# Designing a minibinder against an archaeal rRNA methylase

The target is a ribosomal RNA methylase from the Methanopyri, or possibly just one domain of it.

Target sequence: MDVRVVLVEPKYDGNIGHVARVMKNFGVKELFLVRPRSELGEVAIARAMHALDLLENAVIVNTLEEAIEDVEAAIATTAVLASTPARNPMMPWEVREAFSDYEKIAVVFGPEDRGLRTWEVELCDATLHIPTSEEYRSMNLSHSVAVVLYELKKMEYVPERYGRAATKREKEVLVKSLDDLMKALNFDSTRRENVCTTFRRFLARARCTDKEIKALLWIFEKAKRRVLGVKRRN

The binder, a 79-residue helical protein, starts from this sequence: SELEENFEEVRRRLLRNVKTFPDEDLDEVEEKFFELVEELQRLRRELRAGADPKEIEEKMIQAYEDFLAFLDEMEAKNQ

In silico complex, binder last:
């Protein structure tokens, strides 16, 4: 899913630079600026630096309609809760799944000093609200972008070392490996069945990864081979 | 103006460097560029406080030239 970041009337070019940098962290490449209130100068360049190419490729348009006309859906960010029943906001963690079948979406952010106006929100297909403590409800523009982009992209950058959830088949291979080890240790079938049932239930609760299954399988198989090697010598 | 020309030259070279420099060299360029921006902002405040416009412009031009010389060194290092 391609994501476009749309900034409506951003006031400070330094914040635009920060947004470009955040976008690069999450592999998001399309930046649209609707009537920006400052020119992109030295401060924007300094804040963007590693993402200067994103900043230079930004598209400046005169209307929000122009910024969203070619996306499949536009999502307005808002501080306003439940402004109408049809406009109940989504939470950030709901957005990725809700739009998972879309190829290109836009996320629309209002200016630092006012947020999006009601008519700007009405041009969008959905609304999103970032919940914050009641003590301090305003959020820096680039931080708002970071929260939303993280929620949209978080499944793309999971490190390989964490592994994936083990399949039922992979868990059963491990249970069978334990049973084979217990056979090699001359456990009777009743005891083996009770242990395997317990272990299967443990694995079901553990939410283990394929990496964890492989690690445990290695030692069970090694122990089995050693036990069988000792039996042959006797 | 000469200041406008210097800014555009810096902008063009930074765009090229972002595409070609390794990250650690870009970090060094970024740090040096922050120093330039801080100096330019300081000089603009002095101008508003009544400093001589010709003297301030000369200092801004020198700041840009110092940064461009730094870029020359970094670009030679990365050839």
């Amino acid at each position: 899913m391609d994501v476009r970041v749309v900034l409506v009337e951003p006031k400070y070019d330094g914040n635009i630079g920060h947004v470009a940098r955040v976008m690069k962290n999450f592999g998001v490449k399309e930046l649209f600026l609707v009537r920006p209130r400052s020119e992109l100068g030295e401060v924007a360049i300094a804040r963007a630096m590693h993402a200067l190419d994103l900043l230079e490729n930004a598209v400046i348009v005169n209307t929000l309609e122009e910024a969203i006309e070619d996306v499949e859906a536009a999502i307005a960010t808002t501080a306003v809760l439940a402004s109408t029943p049809a406009r109940n906001p989504m939470m950030p963690w709901e957005v990725r799944e809700a739009f998972s079948d879309y190829e290109k979406i836009a996320v629309v952010f209002g200016p630092e000093d006012r947020g999006l106006r009601t008519w700007e929100v009405e041009l969008c297909d959905a609304t999103l609200h970032i919940p914050t403590s009641e003590e301090y409800r305003s959020m820096n523009l680039s931080h708002s972008v970071a929260v939303v982009l993280y929620e949209l992209k978080k499944m793309e950058y999971v490190p390989e070392r964490y592994g994936r959830a083990a399949t039922k088949r992979e868990k059963e291979v491990l249970v069978k490996s334990l049973d084979d080890l217990m056979k090699a240790l001359n456990f009777d079938s009743t005891r083996r069945e009770n242990v395997c049932t317990t272990f299967r239930r443990f694995l079901a609760r553990a939410r283990c990864t394929d990496k964890e299954i492989k690690a445990l399988l290695w030692i069970f198989e090694k122990a089995k081979r050693r036990v069988l090697g000792v039996k042959r010598r006797n | 103006s000469e200041l406008e020309e210097n800014f555009e030259e810096v902008r063009r070279r930074l765009l090229r460097n972002v595409k070609t420099f390794p990250d650690e060299d870009l970090d060094e360029v970024e740090e040096k560029f922050f120093e330039l921006v801080e100096e330019l902002q300081r000089l603009r405040r002095e101008l508003r406080a009544g400093a001589d416009p010709k003297e301030i412009e000369e200092k801004m031009i020198q700041a840009y030239e110092d940064f461009l010389a730094f870029l020359d060194e970094m670009e030679a290092k990365n050839q």

The site is a largely helical patch spanning target residues L40 to E56, with R21 and K24 alongside. It mixes charged side chains with nonpolar ones and includes a loop carrying M49 and H50.

Nothing here is measured in the lab: both the structures and the effects of mutations are computer predictions. Each trial mutates the binder and is compared with the baseline, the best design so far.

Trial 1. L14Y and V18Y in helix 1, with F33Y in helix 2, are predicted to be very harmful. In the baseline, L14 and F33 both lean on target M49, F33 also covers E42, I45 and A46, and V18 only grazes the target. The variant has no reliable placement. Extra bulk and hydroxyl groups may suit this nonpolar patch poorly, but no single tyrosine can be blamed.

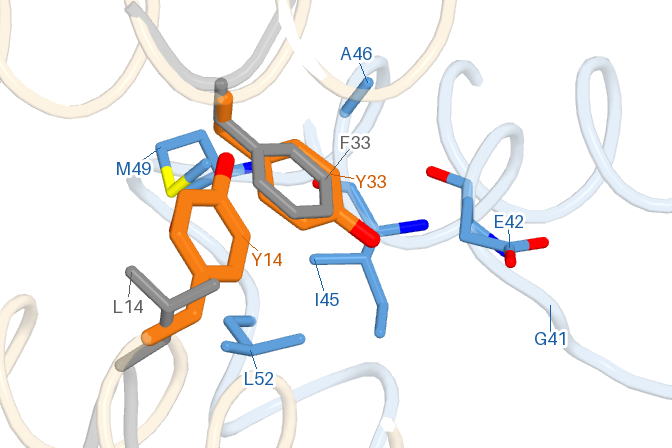
F33Y and L14Y are overlaid on the baseline pose near target I45, A46 and M49, with old side chains in gray, new ones in orange and target residues in blue. The close-ups each come from a single predicted structure, whose polar contacts are dashed; only those that persist from model to model count as bonds in the text.

Trial 2. The combination of V18F, D23Y and R44K is also predicted to do serious harm. Binder V18 and D23 start out just brushing target H50, while binder R44 forms a salt bridge with target E42. Lysine keeps the charge but has less reach than arginine. With no dependable pose to inspect, the cause stays open.

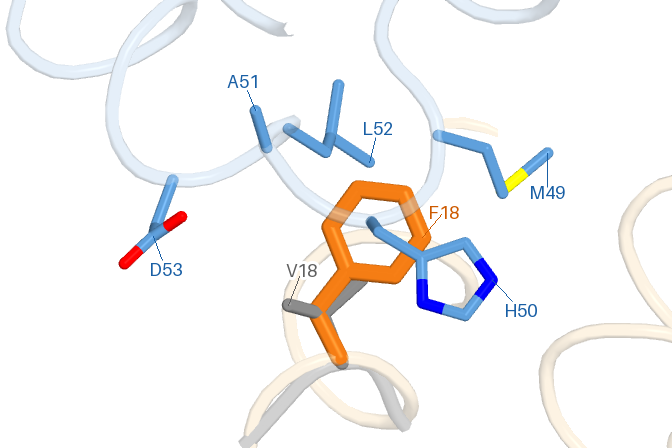
V18F is overlaid on the baseline pose beside target M49, H50, L52 and D53.

Trial 3. Y64H, in helix 3, is predicted to be severely harmful on its own. The tyrosine donates a hydrogen bond to target E42, whereas the histidine variant cannot be placed with confidence. The smaller ring may fall short of E42 or support the binder's helices less well.

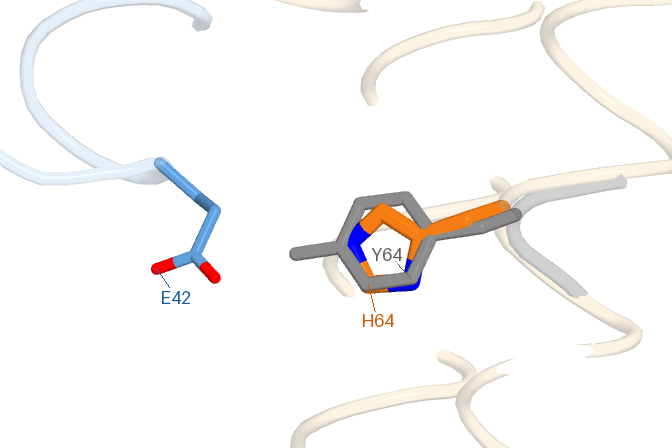
Y64H is overlaid on the baseline pose near target E42.

Trial 4. V18H is predicted to be harmful. Unlike valine, histidine settles against target H50, L52 and D53, hydrogen bonding to D53 and the H50 backbone. Meanwhile, binder R11 stops packing against target E56. Perhaps fitting the rigid ring shifts helix 1, at a cost the new bonds cannot repay.

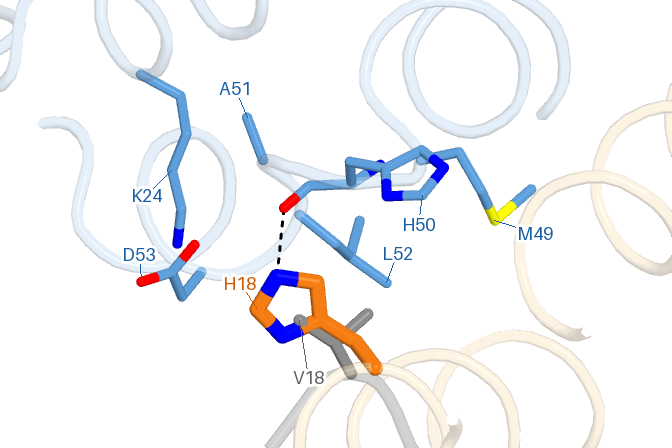
V18H is shown with target K24, H50, L52 and D53.

Trial 5. For F34M, in helix 2, the prediction is helpful, and the variant becomes the baseline. Both side chains rest on target A46, so the contacts do not explain the gain. A flexible chain may simply fit here more easily than a ring.

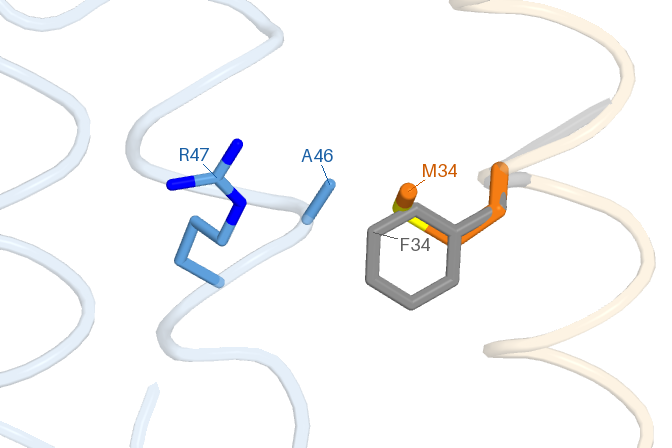
F34M is shown next to target A46 and R47.

Trial 6. Y64W is predicted to help as well and is carried forward. Neither the tyrosine in this baseline nor the tryptophan touches the target consistently. Taken with Y64H, this suggests that a large ring matters more than the hydrogen bond, possibly because it braces the binder.

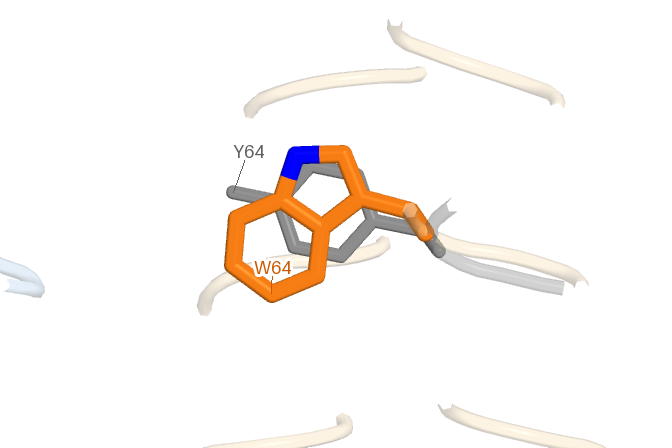
Y64W is shown with no target residue close enough to draw.

Trial 7. L14V comes out as harmful in the prediction. Leucine reaches target M49, but the shorter valine meets L52 instead. Binder D23 also loses touch with target H50, and binder M34 with target A46, suggesting that leucine helps seat both helices.

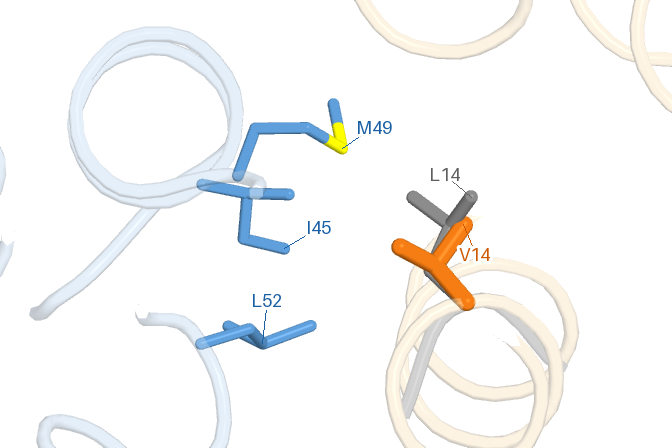
L14V is shown among target I45, M49 and L52.

Trial 8. Together, L15T, E30D and F33H are predicted to be highly harmful. In the baseline, L15 lies across target L52, D53 and E56, E30 pairs with target R21, and F33 covers the patch around I45. The variant adopts a different pose, with T15 on target E122 and L123, D30 on R117 and T118, and H33 on T118. Smaller, more polar side chains probably leave too little to hold the original site.

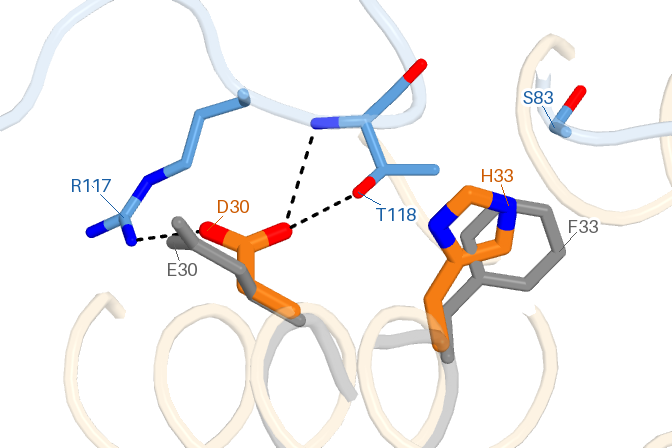
E30D and F33H are shown near target S83, R117 and T118, with the old binder overlaid on the new pose.

Trial 9. The prediction for R11E, L15Q and F33L is likewise very harmful. Reversing the charge at position 11 removes a salt bridge with target E56. Q15 keeps only target L52, and L33 keeps I45 and A46 but gives up E42 and M49. Binder V29 takes over from L14 on M49. Charge repulsion and thinner packing could both contribute.

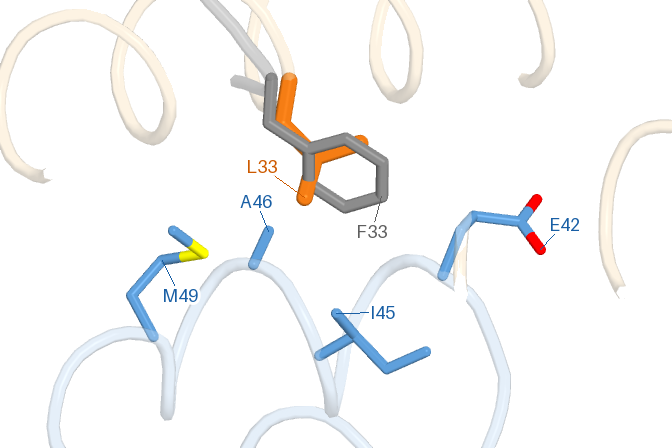
F33L is shown against target E42, I45, A46 and M49.

Trial 10. L15R is predicted to be harmful. Arginine gains a salt bridge with target E56 but abandons leucine's contacts with L52 and D53. Nonpolar coverage seems worth more here than another charge pair.

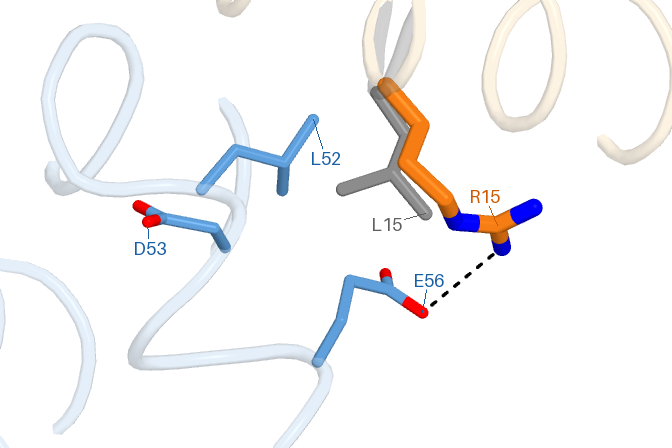
L15R is shown beside target L52, D53 and E56.

Trial 11. Strong harm is predicted for L26H, in helix 2. Leucine packs against target H50, and histidine adds a hydrogen bond to it and a contact with M49. However, binder D23 slips off H50 and binder F33 off M49. A polar ring may be costly to bury here, and it appears to unsettle its neighbors.

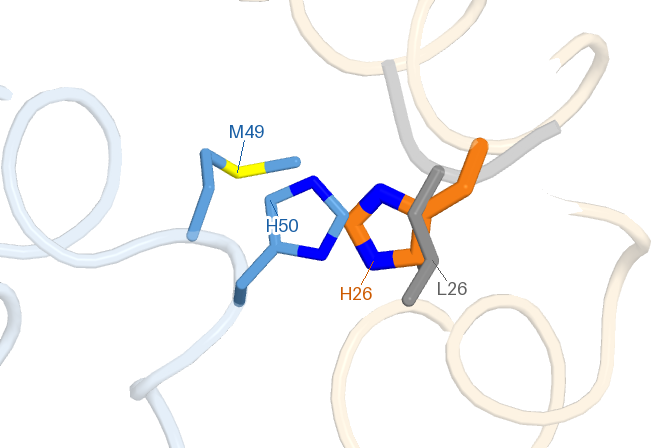
L26H is shown with target M49 and H50.

Trial 12. M34E is predicted to be harmless but brings no clear gain, so methionine stays. Glutamate keeps the contact with target A46 and adds a salt bridge to R47. Both residues are flexible and unbranched, which may matter more here than charge.

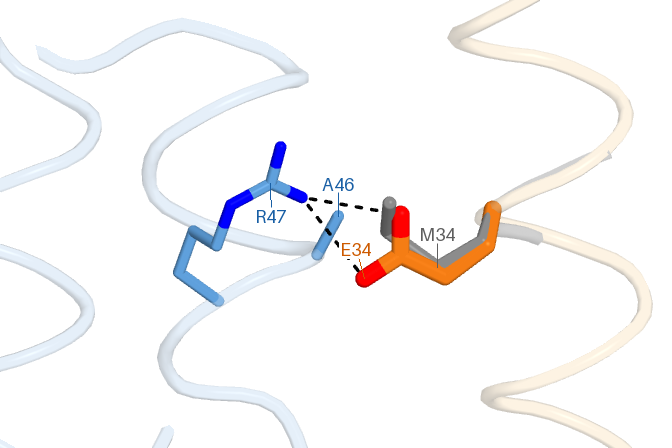
M34E is shown next to target A46 and R47.

Trial 13. F7H, in helix 1, has a harmful predicted effect. Phenylalanine lies against target G41, E42 and I45, which histidine scarcely reaches, and binder L15 loses target D53. Glycine has no side chain, so it likely leaves a surface that a broad nonpolar ring covers well.

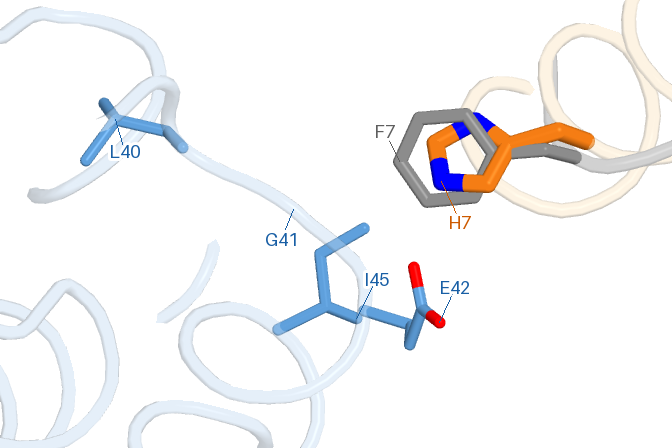
F7H is shown near target L40, G41, E42 and I45.

Trial 14. V18Q, L26F and F33M are jointly predicted to be helpful, and all three enter the baseline. Where valine made only glancing contact, glutamine hydrogen bonds to the backbone of target H50 and D53, and to the D53 side chain. F26 extends leucine's coverage from H50 to M49. M33 keeps phenylalanine's partners, and binder V37 gains target V43. Glutamine may bond with less strain than histidine at 18, and phenylalanine offers a ring without polarity at 26, but the credit cannot be divided.

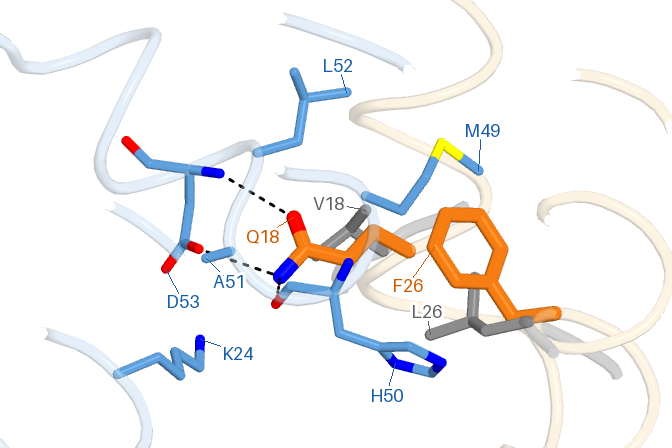
V18Q and L26F are shown around target M49, H50, L52 and D53.

Trial 15. Tested alone, E30D is predicted to be harmful. Aspartate retains both the salt bridge with target R21 and the packing on M49, so no lost contact accounts for this. Being one carbon shorter, it may make them with poorer geometry, and it also favors helices less.

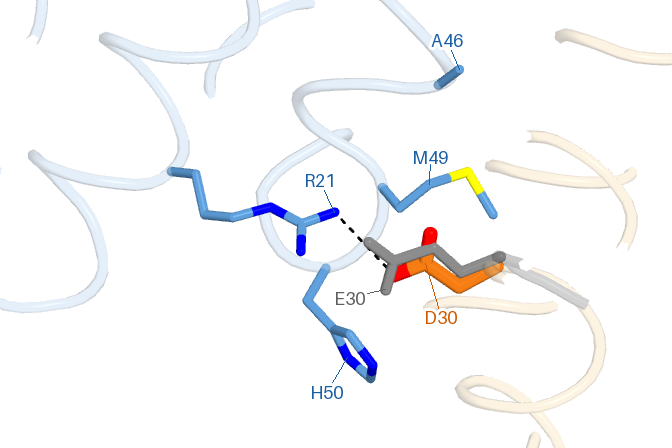
E30D is shown with target R21, A46, M49 and H50.

Trial 16. The prediction puts V37I, in helix 2, on the harmful side. Isoleucine stays on target E42 but trades V43 for A46. Binder Q18 loses its packing and backbone bond with target D53, and binder M33 loses target I45. One extra carbon may be enough to tilt the binder.

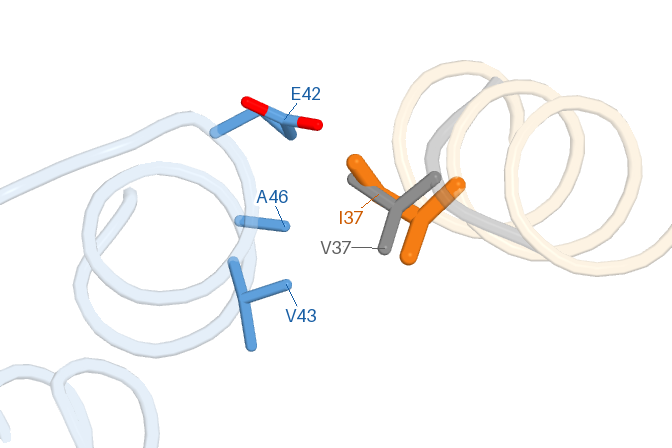
V37I is shown among target E42, V43 and A46.

Trial 17. R11N, L14I and L15I, all in helix 1, are predicted to be deeply harmful. The baseline residues grip target I45, M49, L52, D53 and E56, while the variant finds no trustworthy pose. Asparagine cannot form arginine's salt bridge, and isoleucine branches closer to the backbone than leucine, though their separate effects are unknown.

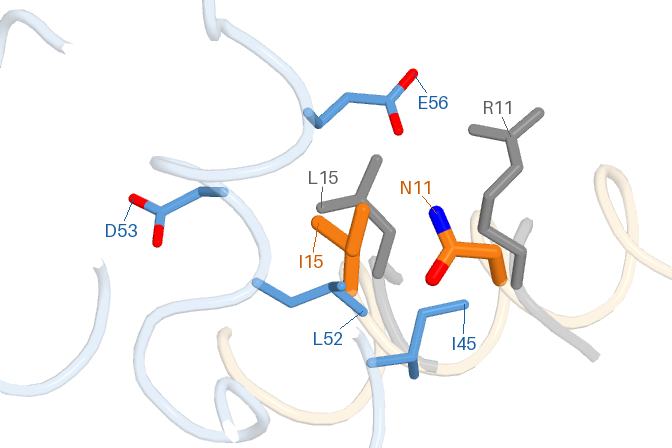
R11N and L15I are overlaid on the baseline pose near target I45, L52, D53 and E56.

The best design is the one from trial 14, carrying V18Q, L26F, F33M, F34M and Y64W. It is predicted to be far better than the start, with a confidently modelled interface in which W64 now rests against target E42.

Final sequence: SELEENFEEVRRRLLRNQKTFPDEDFDEVEEKMMELVEELQRLRRELRAGADPKEIEEKMIQAWEDFLAFLDEMEAKNQ

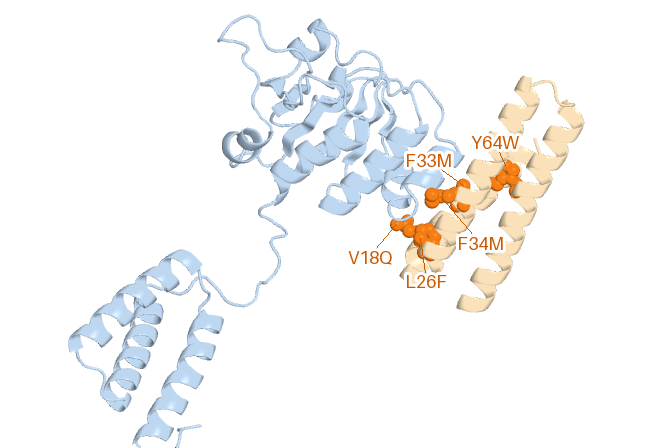
The final complex has the target in pale blue, the binder in pale orange and the side chains that differ from the start as orange spheres.

So what does this target want? The predictions favor nonpolar cover along its stretch from G41 to L52: phenylalanine at binder position 7, leucines at 14 and 15, and a compact valine at 37. They also favor F26 and M33 against target M49 and Q18 bonding to H50 and D53, although these three are supported only as a set. Position 34 does well with a flexible chain, and 64 with a large aromatic.

Around that core, the best model keeps binder R11 paired with target E56, E30 with R21, R44 with E42, and D27 with H50. Only E30 is tested alone, and glutamate is preferred to aspartate. The predictions argue against histidine at 7, 18, 26 or 64, against shortening L14 or enlarging V37, and against giving up nonpolar packing for an extra polar bond.